# Fitting a minibinder to a Streptomyces SUKH-3 protein

The binder covers a mixed surface on a SUKH-3 domain-containing protein from Streptomyces: a helix bearing tyrosine, leucine and basic side chains, a loop of small nonpolar residues, and a strand that presents an arginine. The binder itself has 73 residues and reaches this surface with two helices.

The target sequence: MCTNALNDGSKLENLDIAIEERTDRMSAESKRPNLDDIEEALSLATSVQYGDLDVETICDKYREEGYEVTSHLHDFLEQYREITISWLYRGRSETELEISIEGALNEHPLRIAYYSKIAGKELLPVGMAFGDTTVLLSDDSDIFFGDVAGVQRVSHGFLPSMTALIADDWDKAYLIEG

The starting binder: METAEEIDEKILEAMFKILRPMKELLDFLEERIFDNGGSGIYEIIYAAVKSQKRRLDSIQMEFLKERHRREKE

Modelled complex:
């Protein structure tokens, strides 16, 4: 505690640790500028959960994999990083979609590149859905799904896409290349 | 006569078209297993189809890597 400053070396080291921990915690808690919008748009989900990874840690992991972190991706992650959304798929069974660095980097970059070719747009992986599907973000904010069966376009914008998925009101057709 | 690139694209498209009904069958079986409390023939078919899908997924990935390797040459 700060008032018990009898051991200067130990206190200074503990203070540095406490400042760093507090800064990280406040960054995670304060960094969702659109939280009210998210909760309103997702009111029909069975749950919405938020993870603690900060945006800069996530960006570093993208760079380690060879992805460029554009301002577009950075802005997306500021809003939606480490969110897990669960809903009743077709009213029957619970399923989930996550925006997460683990889900995003689960797929090989060469397959991501091929998804981009199919879609005719630059796509970046941002998460995983249904346990086996890569969630992809285009440079014009469309949401796509990529898996071994192909590429699907969900909608324009993340929250409209989640609304469409929860309502089961989206075009499930796989894109025909080129 | 088709180019090598045209042939490769047809093979990749065919792989997606083979994998698509496998995925659809797995989704269908998963719902039946969930509804019926598990075991039996549906789980056997599910495990077999899932195993083959994983093998084809792996082959598709290796094909993409080989194409990339050839394009660099």
């Amino acid at each position: 505690m700060c008032t018990n400053a009898l051991n200067d070396g130990s206190k200074l080291e503990n203070l540095d640790i406490a400042i760093e921990e507090r800064t990280d915690r406040m960054s995670a808690e304060s960094k969702r500028p659109n939280l009210d919008d998210i909760e309103e748009a997702l009111s029909l989900a069975t749950s919405v959960q938020y993870g603690d990874l900060d945006v800069e840690t996530i960006c570093d992991k993208y760079r380690e994999e060879g992805y460029e972190v554009t301002s577009h991706l950075h802005d997306f992650l500021e809003q939606y990083r480490e969110i897990t959304i669960s809903w009743l798929y077709r009213g029957r069974s619970e399923t989930e979609l996550e925006i997460s660095i683990e889900g995003a980097l689960n797929e090989h970059p060469l397959r991501i590149a091929y998804y981009s070719k199919i879609a005719g747009k630059e796509l970046l992986p941002v998460g995983m859905a249904f346990g086996d599907t890569t969630v992809l973000l285009s440079d014009d904010s469309d949401i796509f799904f990529g898996d071994v069966a192909g590429v699907q376009r969900v909608s324009h914008g993340f929250l409209p896409s989640m609304t469409a998925l929860i309502a089961d009101d989206w075009d499930k057709a796989y894109l025909i290349e080129g | 006569m088709e180019t090598a690139e045209e042939i490769d694209e047809k093979i990749l498209e065919a792989m997606f078209k083979i994998l698509r009904p496998m995925k659809e069958l797995l989704d269908f079986l998963e719902e039946r297993i969930f509804d019926n409390g598990g075991s039996g023939i549906y789980e056997i078919i599910y495990a077999a189809v899932k195993s083959q899908k994983r093998r084809l997924d792996s082959i598709q990935m290796e094909f993409l890597k080989e194409r990339h390797r050839r394009e660099k040459e």

All structures and binding effects here are computed rather than measured, and they may be mistaken. Each mutant is compared with the parent sequence, meaning the best design so far.

## Along the target's helix

The first mutant is Asp35→Glu + Leu64→Tyr + Lys65→Arg. The binder's Asp35 forms a salt bridge with target Arg92, while Leu64 rests on the target's Arg111 and Tyr114, and Lys65 on its His108 and Leu110. The predicted outcome is a decline in binding. The mutant cannot be placed reliably on the target. Two substitutions conserve charge, which makes the bulky tyrosine a suspect, though it is not tested alone.

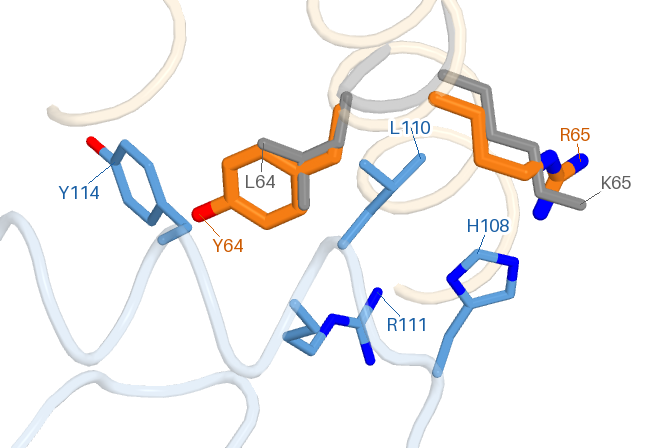
Leu64→Tyr and Lys65→Arg overlaid on the parent's pose near target His108, Leu110, Arg111 and Tyr114, with old side chains gray, new ones orange and target residues blue. Here and below, any dashes link polar atoms that lie close in one sampled model; the text goes by what most predictions agree on, which may be fewer bonds.

Ala14→Ser + Asp35→Glu + Lys65→Ile changes two of the same positions, plus an alanine with no steady target contact. When these enter the parent sequence, predicted binding is essentially unchanged. Glu35 keeps the bridge to target Arg92, Ile65 only grazes the target, and the binder's Met61 loses touch with target Leu110. Close packing at 65 seems dispensable.

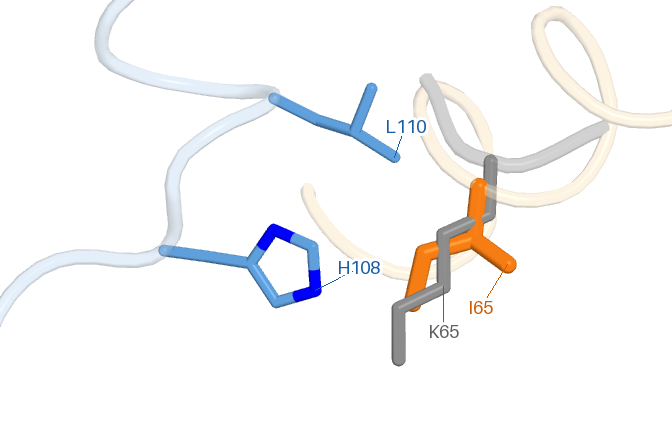
Lys65→Ile beside target His108 and Leu110.

In Leu12→Phe + Met61→Phe, the old leucine lies against target Tyr114, and the methionine against target His108, Leu110 and Arg111. Following these substitutions, the modelled complex shows severely impaired binding. No dependable pose emerges. Either rigid ring might fit poorly where a more adaptable aliphatic chain sat.

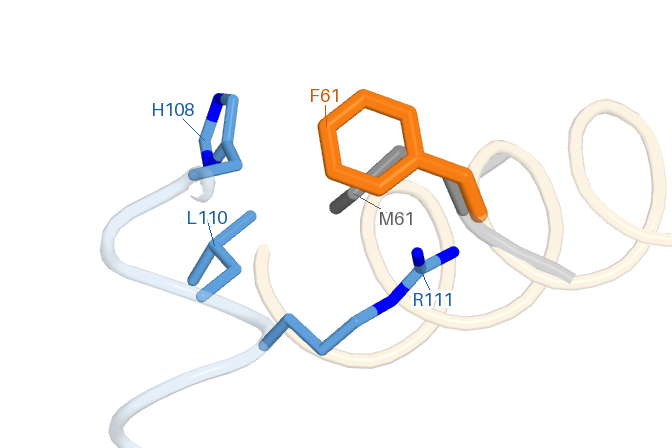
Met61→Phe overlaid on the parent's pose, with target His108, Leu110 and Arg111.

## The target's loop and neighboring strand

Arg20→Thr + Lys23→Met + Gln60→Phe replaces three polar binder residues. Arg20 hydrogen-bonds to the backbone of target Ala149 and leans on target Tyr174, Lys23 pairs with target Asp147, and Gln60 hydrogen-bonds to target Arg111. Once these changes are made, the predicted interaction is badly undermined. The binding geometry becomes uncertain. Losing the polar contacts is a plausible cause, but the individual effects cannot be separated.

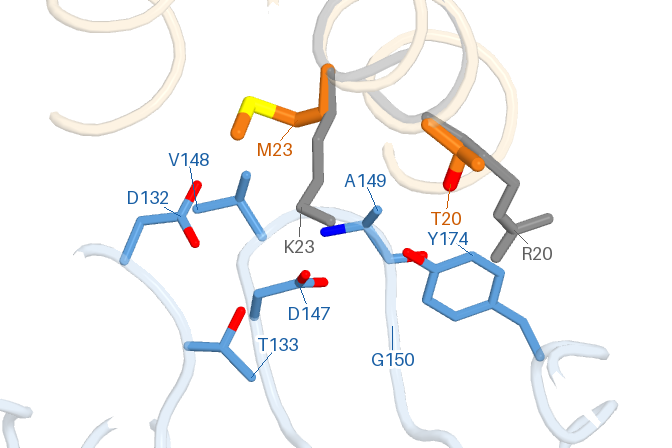
Arg20→Thr and Lys23→Met overlaid on the parent's pose near target Asp147, Ala149 and Tyr174.

Next is Phe16→Asn + Glu31→Asp + Phe34→Tyr. The binder's Phe16 sits among target Tyr114, Ile118 and loop residues 148–150. Glu31 bridges to target Arg92, which Phe34 just brushes. With these substitutions, the binder is predicted to bind more tightly, and the mutant becomes the parent sequence.

Asn16 hydrogen-bonds to target Tyr114 and the backbone of Val148, Asp31 keeps the salt bridge, and Tyr34 settles against Arg92. Elsewhere, the binder's Glu9 loses a hydrogen bond to target Tyr114, and Lys65 loses its packing. A smaller residue at 16 may suit the space beside the loop, though the gain belongs to the set.

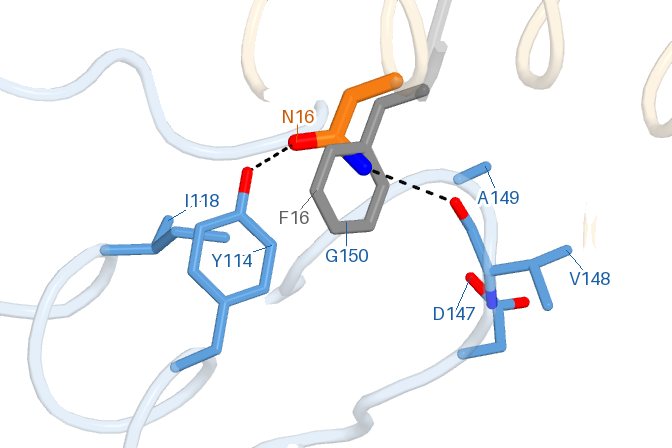
Phe16→Asn between target Tyr114, Ile118 and the loop around Val148 and Ala149.

Asp31→Gln then removes the charge from one of the binder's partners for target Arg92. The computed outcome is no real change in binding, so Asp31 stays. Gln31 hydrogen-bonds to the arginine, and the binder's Tyr34 gains contacts with that residue's backbone and with target Ser93. A neutral polar partner appears sufficient here.

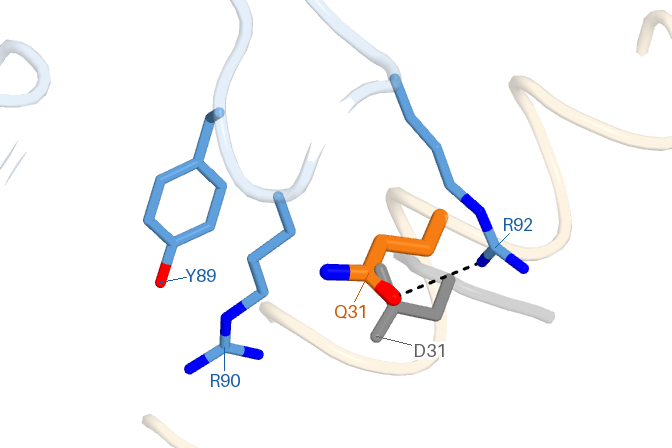
Asp31→Gln near target Tyr89, Arg90 and Arg92.

## Around the target's Tyr114 and Val148

Lys23→Arg + Lys53→Arg + Leu64→Tyr touches both binder helices. Lys23 contacts target Asp147 and Tyr174, Lys53 lies on target Val148, and Leu64 still meets target Arg111 and Tyr114. When this trio is introduced, predicted binding is greatly weakened. There is no trustworthy pose to inspect. Tyr64 has now appeared in two setbacks, although the larger arginines could also contribute.

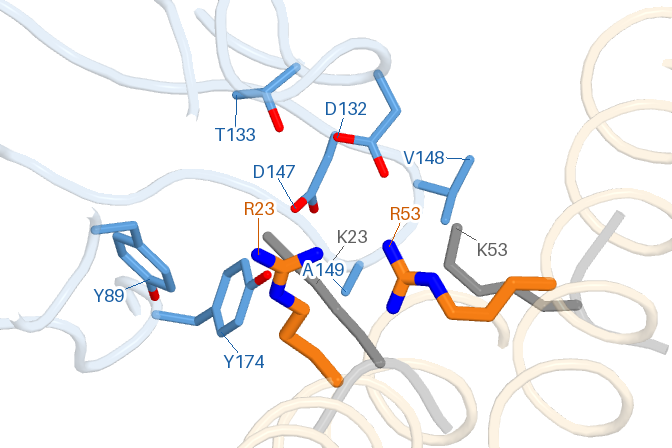
Lys23→Arg and Lys53→Arg near target Asp132, Asp147, Val148 and Tyr174.

Leu64→His changes only that leucine against target Arg111 and Tyr114. Following it, the complex shows sharply impaired binding in the prediction. Again the binder finds no convincing placement. A flat, polar ring probably cannot replace leucine's nonpolar fit against the tyrosine and the arginine's stalk.

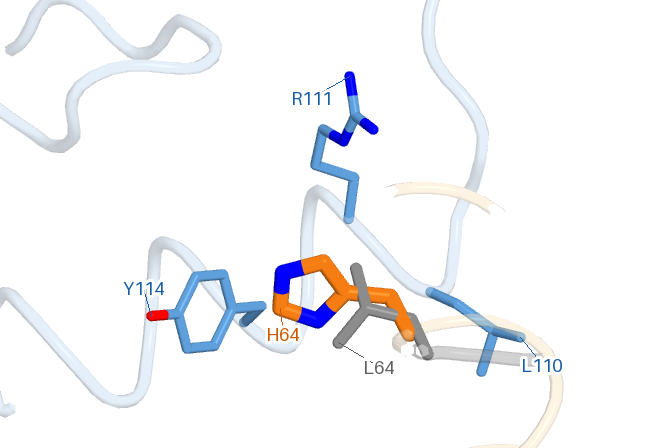
Leu64→His overlaid on the parent's pose beside target Leu110, Arg111 and Tyr114.

Leu12→Ile swaps the binder's other leucine on target Tyr114 for its isomer. Once it is made, the modelled interaction is severely undermined. Without a reliable pose, the contacts offer no explanation. Isoleucine branches closer to the backbone and is less favorable in a helix, so shape may matter as much as hydrophobicity, a reading that also fits the earlier Phe12 mutant.

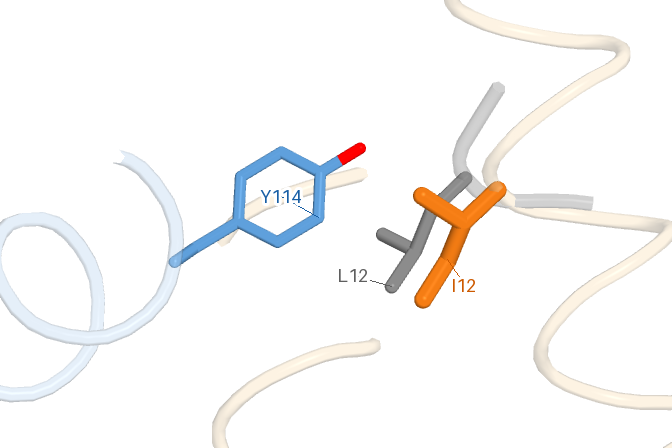
Leu12→Ile next to target Tyr114.

In Glu9→Gln + Arg20→Met + Gln60→Glu, the original Glu9 pairs with target Lys117 but lies near the like-charged target Glu177. Arg20 holds target Ala149 and Tyr174, and Gln60 now only skims the surface. With these changes, the binder is expected to bind far less tightly. Its position on the target is unresolved. Both mutants lacking Arg20 fare poorly, hinting that its reach and backbone hydrogen bond matter, but neither isolates it.

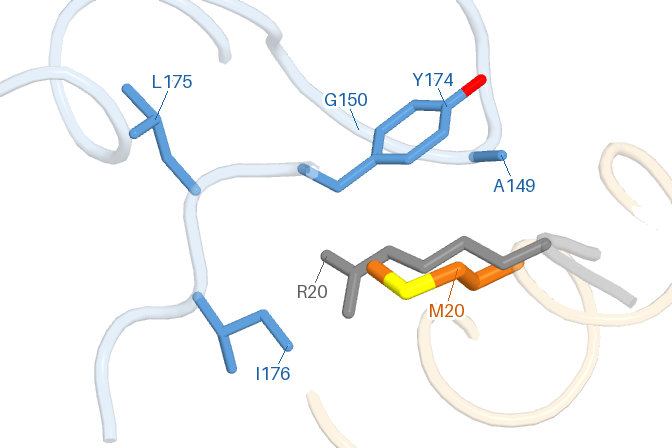
Arg20→Met near target Ala149, Gly150 and Tyr174.

Asn16→Val + Lys53→Arg alters the binder residue hydrogen-bonded to target Tyr114 and Val148, along with the lysine resting on Val148. The predicted outcome is about the same binding, and the parent sequence stands. Val16 lies against target Tyr114 and Ala149 without those hydrogen bonds. Arg53 bridges to target Asp147, while the binder's Lys23 loses its own bridge there. Compact size may therefore count for more than polarity at 16, unless Arg53 is compensating.

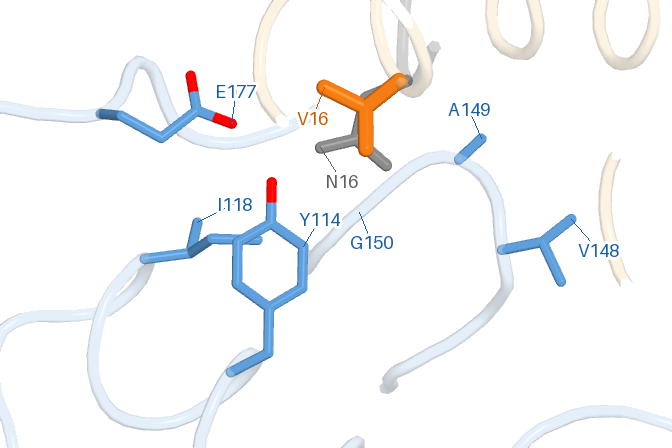
Asn16→Val with target Tyr114, Val148 and Ala149.

## The middle of the binder's first helix

Asp27→Glu lengthens a binder side chain that has no steady contact with the target. When it enters the parent sequence, predicted binding is improved, and the substitution is kept. Glu27 hydrogen-bonds to target Tyr89 and forms a salt bridge with target Arg90, also packing against it. The extra methylene probably brings the same charge within reach of these partners.

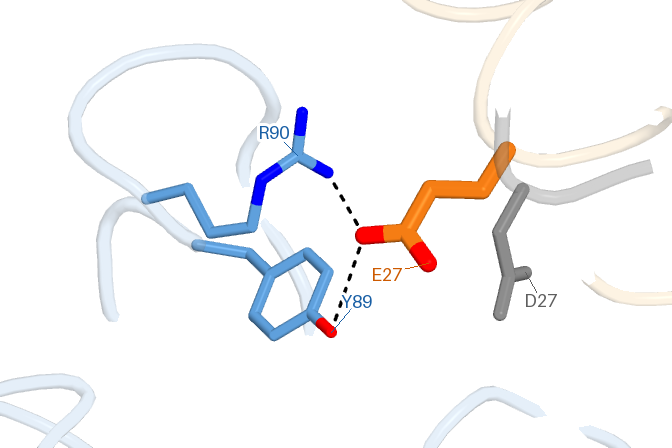
Asp27→Glu beside target Tyr89 and Arg90.

Leu19→Gly + Glu30→Asp shortens two binder residues. Leu19 presses on target Val148 and Ala149, whereas Glu30 has no consistent partner. Following the pair, the modelled complex shows greatly improved binding, and both are carried forward.

Gly19 hardly meets the loop, but the binder's Leu56 and Gln60 now pack against target Val148. Asp30 hydrogen-bonds to target Ser93, and Glu27 gains packing on target Tyr89. Glycine usually destabilizes a helix, yet removing the leucine may let the second helix close in on the loop. How the benefit divides between the substitutions is unknown.

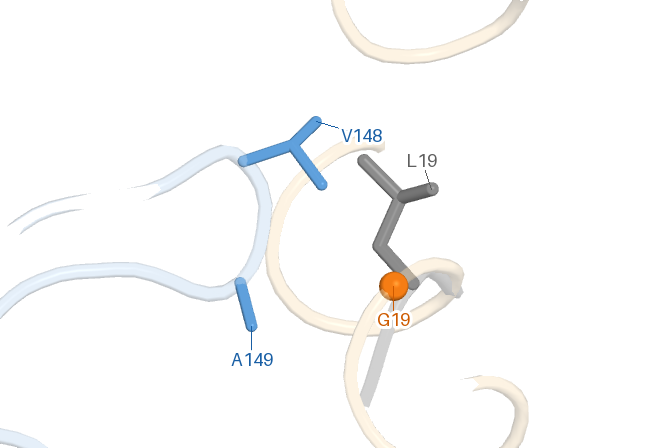
Leu19→Gly facing target Val148 and Ala149.

## The binder's second helix and its ends

Glu5→Lys + Leu64→Val reverses a charge that lightly touches target Lys117 and shortens the leucine on target Arg111 and Tyr114. Once both are made, the computed interaction is heavily undermined. Lys5 remains peripheral, while Val64 gives up both of leucine's partners for target Leu110. Valine likely falls short of the spot leucine fills, although repulsion from Lys117 could add to the loss.

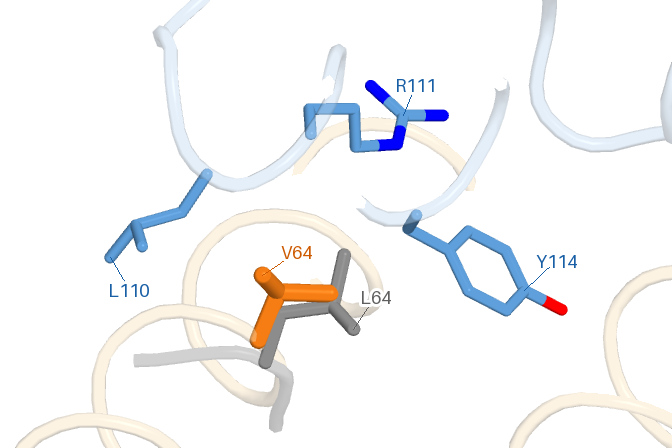
Leu64→Val with target Leu110, Arg111 and Tyr114.

Glu71→Asp trims a residue near the binder's C-terminus that has no lasting target contact. With it, the binder is expected to bind much as before, and the change is not retained. Asp71 also stays clear of the target, presumably leaving the interface undisturbed.

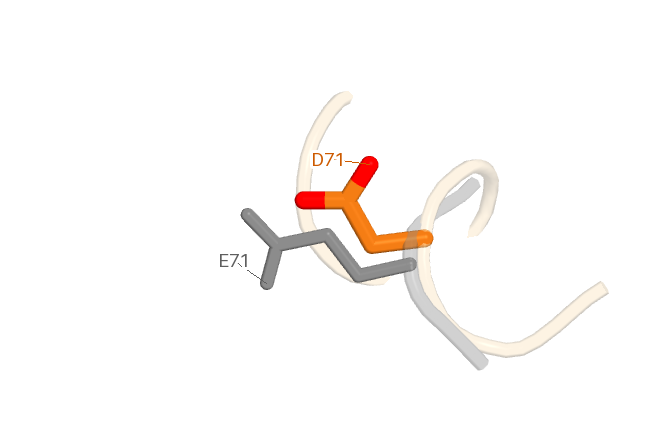
Glu71→Asp, with no target residue close enough to be drawn.

In Asp57→Leu + Met61→Thr, the binder's aspartate has a salt bridge and a backbone hydrogen bond with target Arg111 and touches target Val148. The methionine lies on target His108 and Arg111. The predicted outcome is no appreciable change in binding, so the parent sequence remains. Leu57 keeps the backbone bond and packs on Arg111 and Val148, while Thr61 and the binder's Gln60 hydrogen-bond to Arg111. These contacts may offset the lost salt bridge.

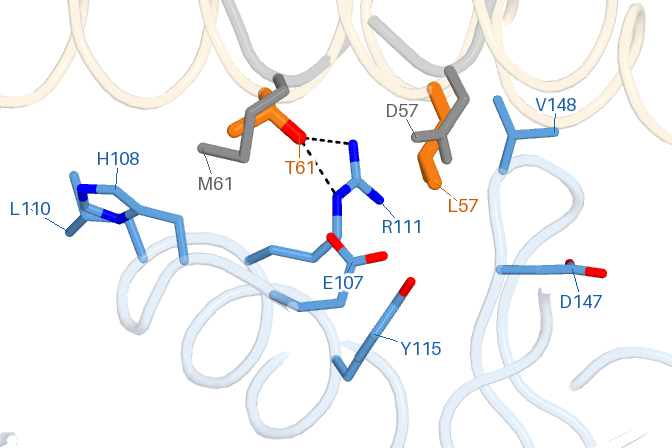
Asp57→Leu and Met61→Thr around target His108, Arg111 and Val148.

## What this surface asks of a binder

The best design carries Phe16→Asn + Leu19→Gly + Asp27→Glu + Glu30→Asp + Glu31→Asp + Phe34→Tyr. It is predicted to bind far better than the starting binder, with a confidently modelled interface.

Its sequence: METAEEIDEKILEAMNKIGRPMKELLEFLDDRIYDNGGSGIYEIIYAAVKSQKRRLDSIQMEFLKERHRREKE

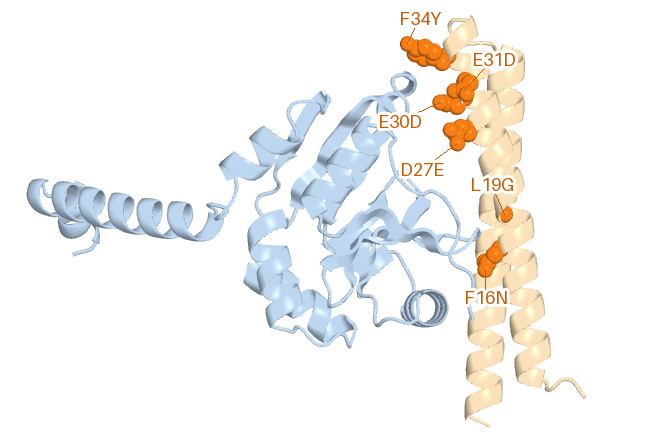
The whole final complex, with the target pale blue, the binder pale orange and side chains that differ from the start as orange spheres.

The predictions favor leucine at binder positions 12 and 64, against target Tyr114. Avoid rings and β-branched residues there: Ile12 and His64 are each enough to cause a large predicted loss. Facing the target's Val148–Gly150 loop, they favor a compact residue at 16 and, in combination with Asp30, glycine at 19. Arg20 and Lys23 are worth keeping, though neither was changed alone.

Toward target Tyr89, Arg90, Arg92 and Ser93, the models favor acidic and polar partners of suitable length: glutamate at 27, aspartate at 30, aspartate or glutamine at 31, and either acid at 35, with Tyr34 alongside. Around target Arg111, positions 57 and 61 accept either the Asp–Met or the Leu–Thr pair, while positions 14, 65 and 71 appear to ask little of their side chains.